Mutational analysis of a nanobody against F-box/WD repeat-containing protein 7

Target sequence: MEFKQLRIGSRDLTIKIWNLNNSECINTLKGHTDSVYCLQLIDKNTLASGSRDLTIKIWNLNNSECINTLKGHTDSVYCLQLIEKNTLASGSYDHSIKIWKI

Starting nanobody sequence: QVQLVESGGGLVQPGGSLRLSCAASGSTFIFPEMGWYRQAPGEQRESVASMYVQGIANYADSVKGRFTISRDNAKNTVALQMNSLKPEDTAVYYCHAFYGGRRGEYDYWGQGTQVTVSS

The two are predicted to dock like this:
């Protein structure tokens, strides 16, 4: 992602992608049904997001589409971390850490 | 029972720097968002900067490039490095923390610390 910044607002249901050169919002990722709390870039074209809606969504940044929804947490997902290229860890207020093959 | 305690405010000349710090106590959870708001006399409280657990930061347009927010999640602290300060930055700065779990959404506020930028 050249010249891009990923932003989420307080209690915002969307993820905005910004062009840093002209401060223009390039894309808005919609699909979460509650606040987005965390983001993790998986690669240059793929983003993971964690939400108060209890899900993790995987996004194709080229077309702004949600390509997968990871379910299993029973409370808000507040952090994500890429452990290795195809492995994502998620932390939740359900007091668990889950490991996902992606 | 969550308490936010700010420090680091004071008087500084235009162009100077200050570093604000805020520590959260009485919490057993990590806040999804922590940040700083400010309120000048007669004005509404406005967001200055915020940071999510993983370091995604948002800034008000008026402070971009001059202020830097940071967090230490292990210590449950948030800081604001304020450089190139202007008289317009004069305000009471409030630490803010947000928690949103299944039981509800809660906003927590510190008591505020005065920042005065004056020649």
């Amino acid at each position: 992602m050249e010249f891009k910044q990923l932003r989420i607002g307080s209690r915002d249901l969307t993820i905005k992608i910004w062009n840093l050169n002209n401060s223009e919002c390039i894309n808005t990722l919609k699909g979460h049904t509650d606040s987005v709390y965390c983001l993790q870039l998986i690669d240059k074209n793929t983003l993971a997001s964690g939400s108060r809606d209890l899900t993790i969504k995987i996004w194709n940044l080229n077309n702004s589409e949600c390509i997968n929804t990871l379910k299993g947490h029973t409370d808000s997902v507040y952090c994500l971390q890429l452990i290795e290229k195809n492995t994502l860890a998620s932390g939740s207020y359900d007091h668990s850490i889950k490991i996902w093959k992606i | 029972q969550v308490q936010l305690v700010e420090s680091g405010g004071g008087l500084v000349q235009p162009g100077g720097s200050l570093r604000l710090s805020c520590a959260a106590s009485g919490s057993t959870f990590i806040f999804p968002e922590m940040g700083w708001y400010r309120q000048a006399p007669g004005e509404q409280r406005e967001s200055v900067a915020s940071m999510y657990v993983q370091g995604i930061a948002n800034y008000a347009d008026s402070v971009k490039g001059r202020f830097t927010i940071s967090r230490d999640n292990a210590k449950n602290t948030v800081a604001l490095q304020m450089n190139s300060l202007k008289p317009e930055d004069t305000a009471v700065y409030y630490c803010h923390a947000f928690y949103g779990g299944r039981r509800g959404e809660y906003d927590y506020w510190g008591q505020g610390t005065q920042v005065t930028v004056s020649s």

The target was F-box/WD repeat-containing protein 7 from Brachionus plicatilis, possibly a single domain of it. Its binding site spanned strands and loops, offering aliphatic surface at Ile8 and Leu39, aromatic rings at Tyr37, Tyr78 and Tyr93, and positive charge at Arg11 and Arg52. The nanobody met this site with its three binding loops, CDR1, CDR2 and CDR3.

All structures and binding outcomes described here were computed, not measured. Residues were numbered sequentially along each chain, without an antibody numbering scheme. Each mutant was made from the running best binder and compared with it.

The first mutant was Gly100Asp/Arg102Thr, in CDR3. The backbone of Gly100 had hydrogen-bonded to target Tyr37 and Ser76, while Arg102 had rested against target Asp75 and bonded to it through its own backbone. Due to these mutations, the predicted interaction was severely undermined, and the starting design was retained. No reliable binding arrangement emerged, and the damage could not be assigned to either mutation alone.

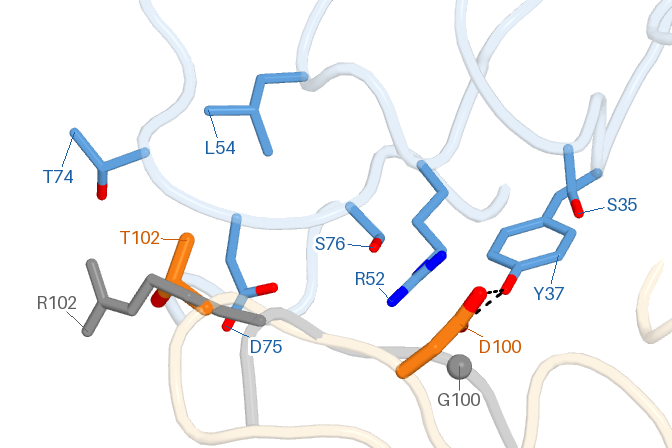
Gly100Asp/Arg102Thr near target Tyr37, Arg52, Asp75 and Ser76, with old side chains in gray, new ones in orange and target residues in blue. These views use one predicted model apiece and draw its polar contacts as dashes; the text follows the consensus of the predictions, so the two can differ.

Phe98Leu replaced a CDR3 ring that had lain against target Arg11 and Tyr37. This mutant's predicted affinity rose above that of the running best, and Leu98 was carried forward. The leucine touched target Ser10 instead. Binder Arg102 gained a backbone hydrogen bond to target Arg52, and binder Glu105 exchanged its salt bridge with that arginine for a hydrogen bond to target Tyr37. The smaller side chain may have let the loop settle more favorably.

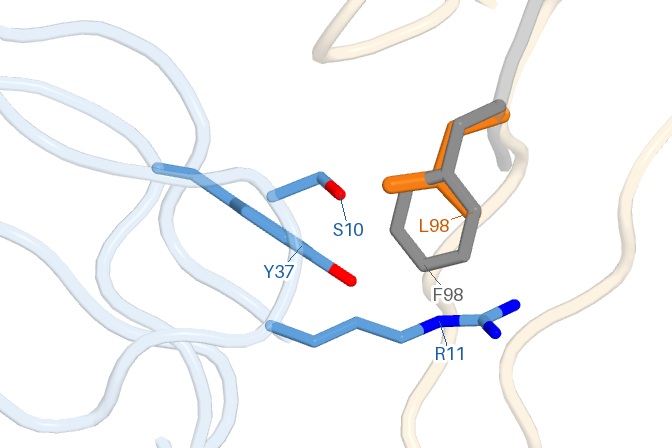
Phe98Leu beside target Ser10, Arg11 and Tyr37.

Gly100Thr put a branched side chain on the CDR3 glycine, whose backbone at this stage bonded to target Ser76. The threonine form was predicted to grip the target far less tightly and was discarded. It could not be placed on the target with confidence, perhaps because branching so near the backbone crowded the interface or distorted the loop.

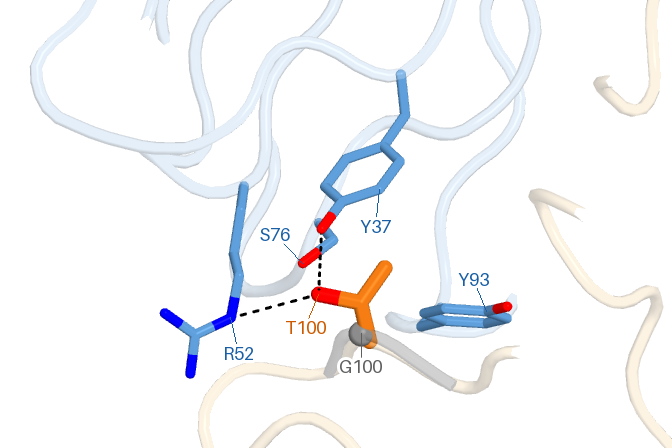
Gly100Thr among target Tyr37, Arg52, Ser76 and Tyr93.

Tyr52Phe removed a hydroxyl group in CDR2. The tyrosine had contacted target Ile8 and Tyr37 and hydrogen-bonded to the backbone of target Gly9. All told, the mutant was predicted to bind more strongly, and it became the running best. Phenylalanine lay against all of those residues, while binder Ile56 reached target Ile8 and binder Leu98 reached target Arg11. The lost hydrogen bond may not have repaid the cost of taking the hydroxyl out of water.

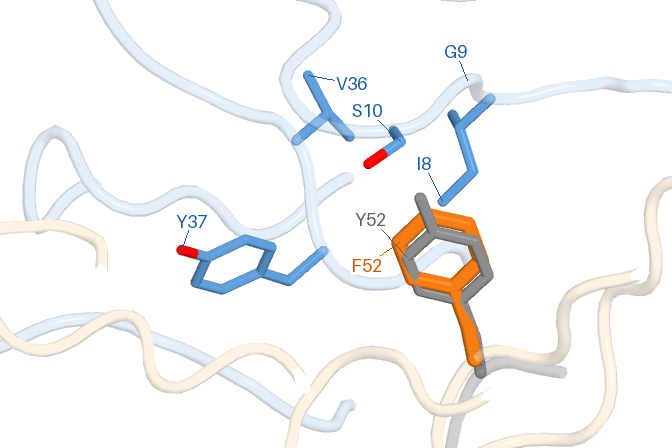
Tyr52Phe with target Ile8, Gly9, Ser10 and Tyr37.

Asp107Glu lengthened a CDR3 side chain that had formed a salt bridge with target Arg11. This mutation worsened computed binding, so aspartate stayed. Glutamate kept the bridge and leaned against the arginine, but binder Leu98 lost its contact there, binder Ile56 left target Ile8, and binder Arg102 lost its bond to target Arg52. Accommodating the extra methylene group probably disturbed the fit elsewhere.

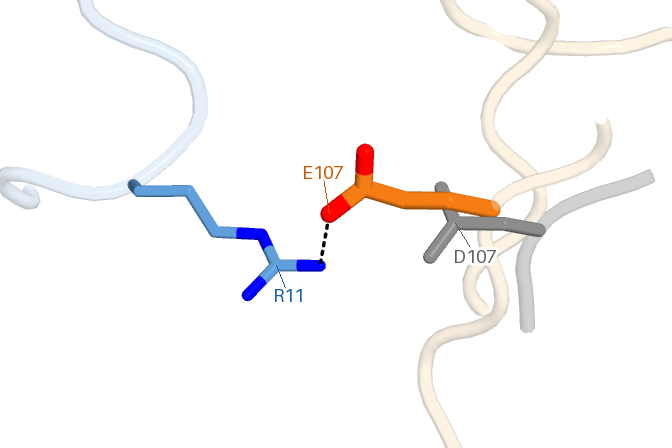
Asp107Glu opposite target Arg11.

Gly100Thr/Gly104Ser altered two CDR3 glycines, the first bonded through its backbone to target Ser76 and the second only grazing target Arg52. The predicted change in binding was a large decrease, and neither mutation was kept. No dependable complex was obtained. Gly100Thr alone had behaved similarly and was probably sufficient to explain the loss.

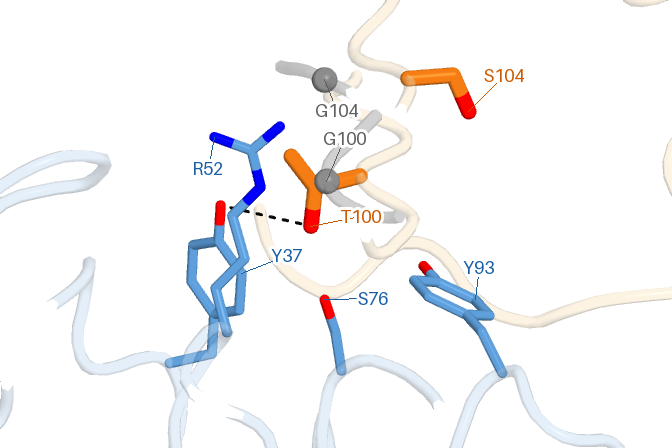
Gly100Thr/Gly104Ser with target Tyr37, Arg52, Ser76 and Tyr93.

Gly100Phe introduced an aromatic ring where the binder's backbone had bonded to target Ser76. Owing to this mutation, the modelled interaction was greatly weakened, and glycine was retained. The mutant had no convincing placement on the target. Although a ring can stack with tyrosines, there was apparently no room for one here.

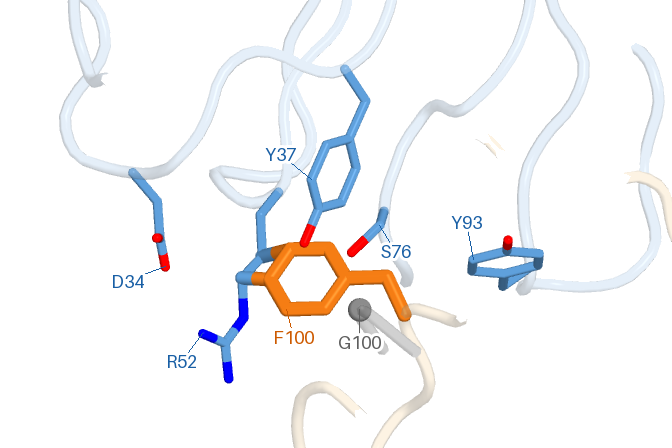
Gly100Phe near target Asp34, Tyr37, Arg52, Ser76 and Tyr93.

Phe52Leu exchanged the CDR2 ring that covered target Ile8, Gly9 and Tyr37 for an aliphatic group. Predicted affinity sank below that of the running best, so Phe52 remained. Of those partners, leucine reached only Ile8, and neighboring binder Ile56 lost its own contact with that residue. Hydrophobicity alone seemed insufficient without the reach and flat face of a ring.

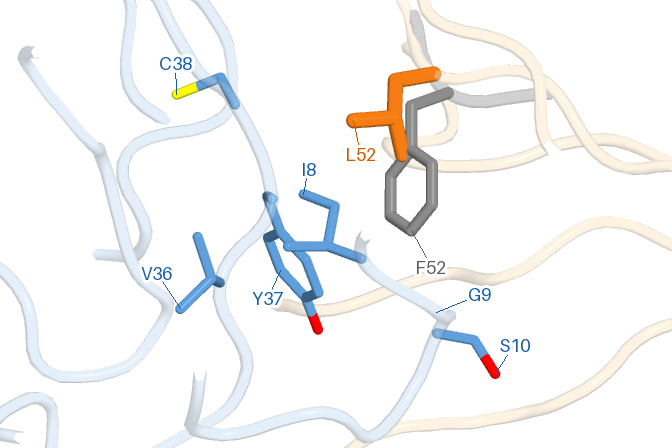
Phe52Leu with target Ile8, Gly9 and Tyr37.

Gly100Ala added just a methyl group to the CDR3 residue bonded to target Ser76. The alanine form was expected to hold the target less tightly and was set aside. It preserved the backbone bond and added contact with target Tyr37, so the contacts did not explain the decline. The loop may have needed a backbone conformation or a close approach that was easiest for glycine.

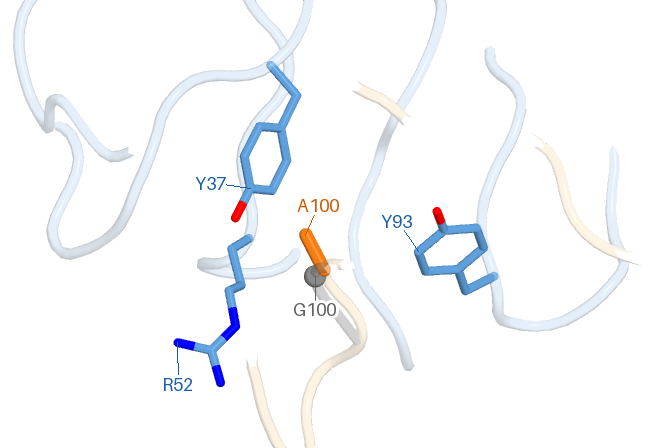
Gly100Ala beside target Tyr37, Arg52 and Tyr93.

Ile56Val/Glu105Pro changed two loops. In CDR2, Ile56 had touched target Ile8 and Leu39. In CDR3, Glu105 had lain against target Arg11 and Arg52, with a salt bridge to the former and hydrogen bonds to target Ser35 and Tyr37, though close to the like charge of target Asp34. Overall, the mutant was predicted to bind more weakly and was dropped. Valine no longer reached target Leu39, and proline kept only a contact with target Arg11. These losses presumably outweighed new backbone bonds from binder Gly100, but each mutation's share was unknown.

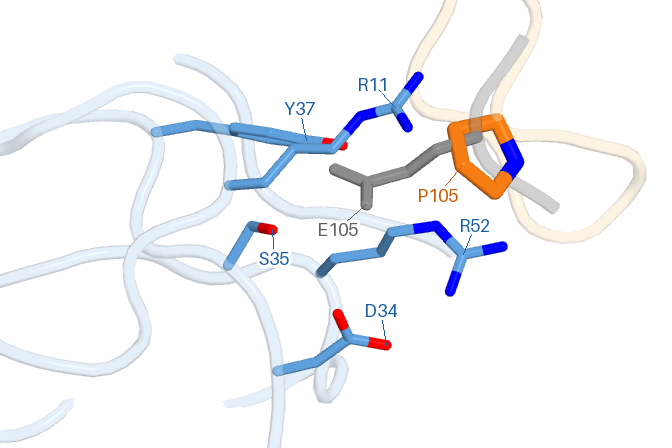
Glu105Pro with target Arg11, Asp34, Ser35, Tyr37 and Arg52.

Ile56Leu moved the branch point of the CDR2 side chain resting on target Ile8 and Leu39. The mutation left predicted binding essentially alone, and isoleucine was kept. Leucine touched the same residues, suggesting that this hydrophobic patch accepted either shape.

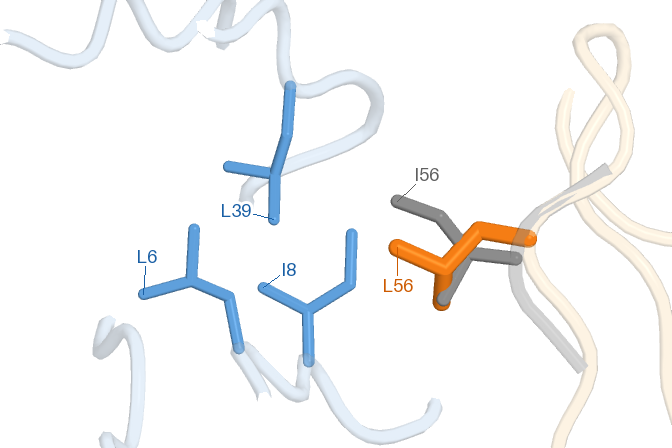
Ile56Leu near target Leu6, Ile8 and Leu39.

Ile30Met altered CDR1, where isoleucine had contacted target Tyr78 and made a backbone hydrogen bond to target Tyr93. The computed change in binding was negligible, and the running best stood. Methionine reproduced both interactions, so the exact shape of this nonpolar side chain seemed to matter little.

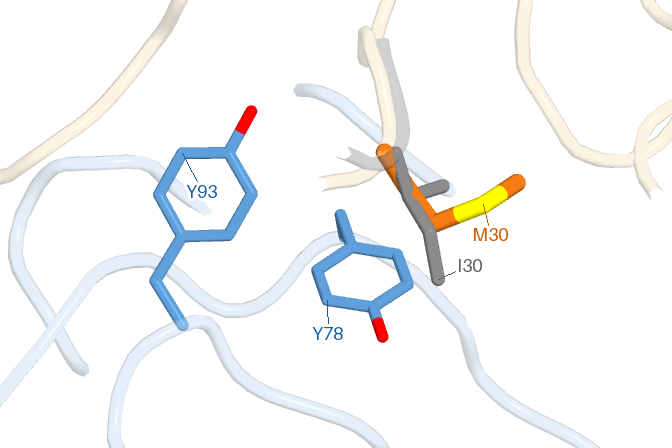
Ile30Met beside target Tyr78 and Tyr93.

Gly104Ala added a methyl group at a CDR3 position that had merely brushed target Arg52. With this mutation, the predicted interaction was largely undisturbed, and alanine was not adopted. Its contact was just as marginal, consistent with a position at the edge of the interface.

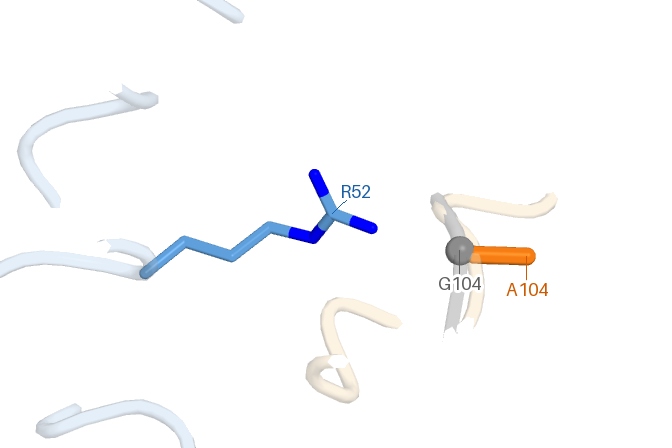
Gly104Ala near target Arg52.

Gly100His placed a polar ring on the CDR3 glycine whose backbone bonded to target Ser76. The mutant's expected affinity fell far below that of the running best, which was retained. No trustworthy bound structure resulted. Since polar and nonpolar rings had fared alike, and alanine had cost less, bulk was the likelier cause than polarity.

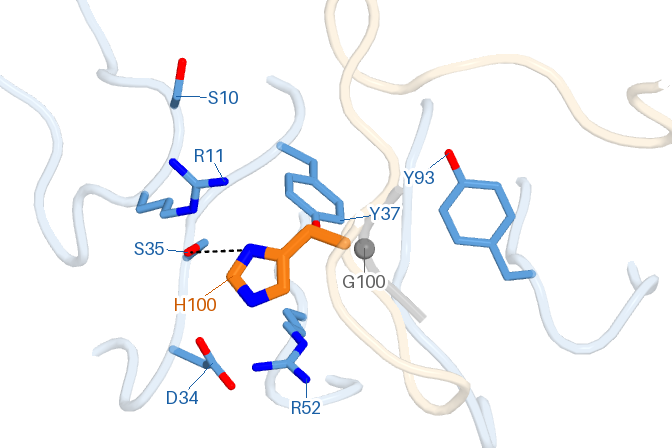
Gly100His among target Arg11, Ser35, Tyr37, Arg52 and Tyr93.

Pro32Val/Gly104Ser combined mutations in CDR1 and CDR3. Pro32 had sat against target Tyr37 and Tyr93, while Gly104 had scarcely reached target Arg52. This form of the binder was predicted to grip more tightly, and both mutations were carried forward. Valine preserved the tyrosine contacts and added a backbone hydrogen bond to target Tyr93, whereas serine made no lasting contact. Binder Gly100 gained backbone bonds to target Tyr37 and Tyr93, and binder Arg102 reached target Leu54. Binder Glu105 lost its bond to target Ser35 but escaped the like charge of target Asp34. Replacing proline frees a backbone NH, which may have helped, although an effect of serine on loop shape could not be excluded.

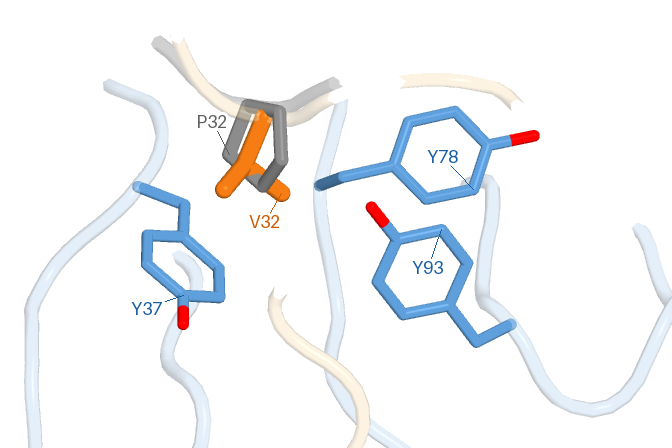
Pro32Val with target Tyr37, Tyr78 and Tyr93.

Val32Phe enlarged the CDR1 residue that touched target Tyr37 and Tyr93 and bonded to the latter. All told, the mutant was predicted to bind far more weakly, and valine stayed. The nanobody shifted on the target, leaving phenylalanine without a stable partner. Despite some new hydrogen bonds, binder Ile30 lost target Tyr78 and Tyr93, and binder Glu33 lost target Ser10. The ring was probably too large for the space that proline and valine had occupied.

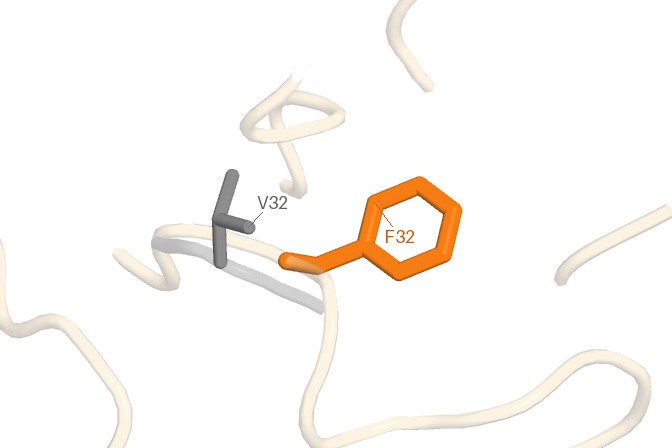
Val32Phe, with the previous binder superimposed on the new pose and no target residue near enough to be drawn.

The best design overall was Pro32Val/Tyr52Phe/Phe98Leu/Gly104Ser. It had a confidently modelled interface and was predicted to bind far better than the starting nanobody.

Final nanobody sequence: QVQLVESGGGLVQPGGSLRLSCAASGSTFIFVEMGWYRQAPGEQRESVASMFVQGIANYADSVKGRFTISRDNAKNTVALQMNSLKPEDTAVYYCHALYGGRRSEYDYWGQGTQVTVSS

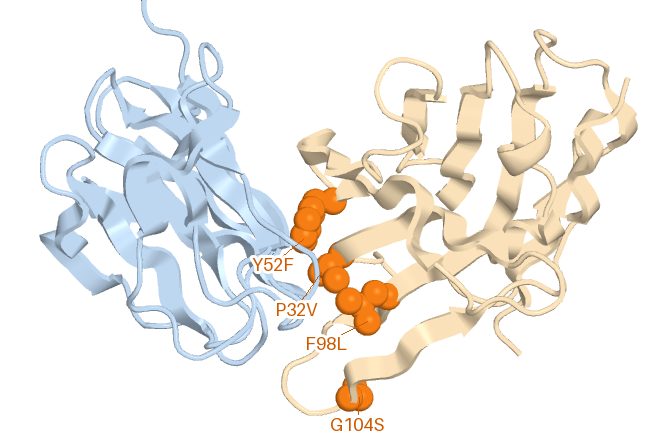
The final complex, with the target in pale blue, the binder in pale orange and side chains that differ from the start as orange spheres.

The predictions favored a binder with closely fitted nonpolar side chains. At binder position 52, phenylalanine spanned target Ile8, Gly9 and Tyr37 and was preferred to both tyrosine and leucine. Position 56 took isoleucine or leucine against target Ile8 and Leu39, position 30 took isoleucine or methionine against target Tyr78, and position 98 did better with leucine than phenylalanine. A compact valine at position 32, tested together with serine at 104, suited the space beside target Tyr37 and Tyr93.

The favored polar contacts came largely from CDR3. The backbone of binder residues 100 to 102 bonded to target Tyr37, Arg52, Asp75, Ser76 and Tyr93, while binder Glu105 paired with target Arg11 and Arg52, and binder Asp107 with target Arg11. The predictions argued against lengthening Asp107, combining valine at 56 with proline at 105, placing a bulky ring at 32 and, most consistently, replacing the glycine at 100.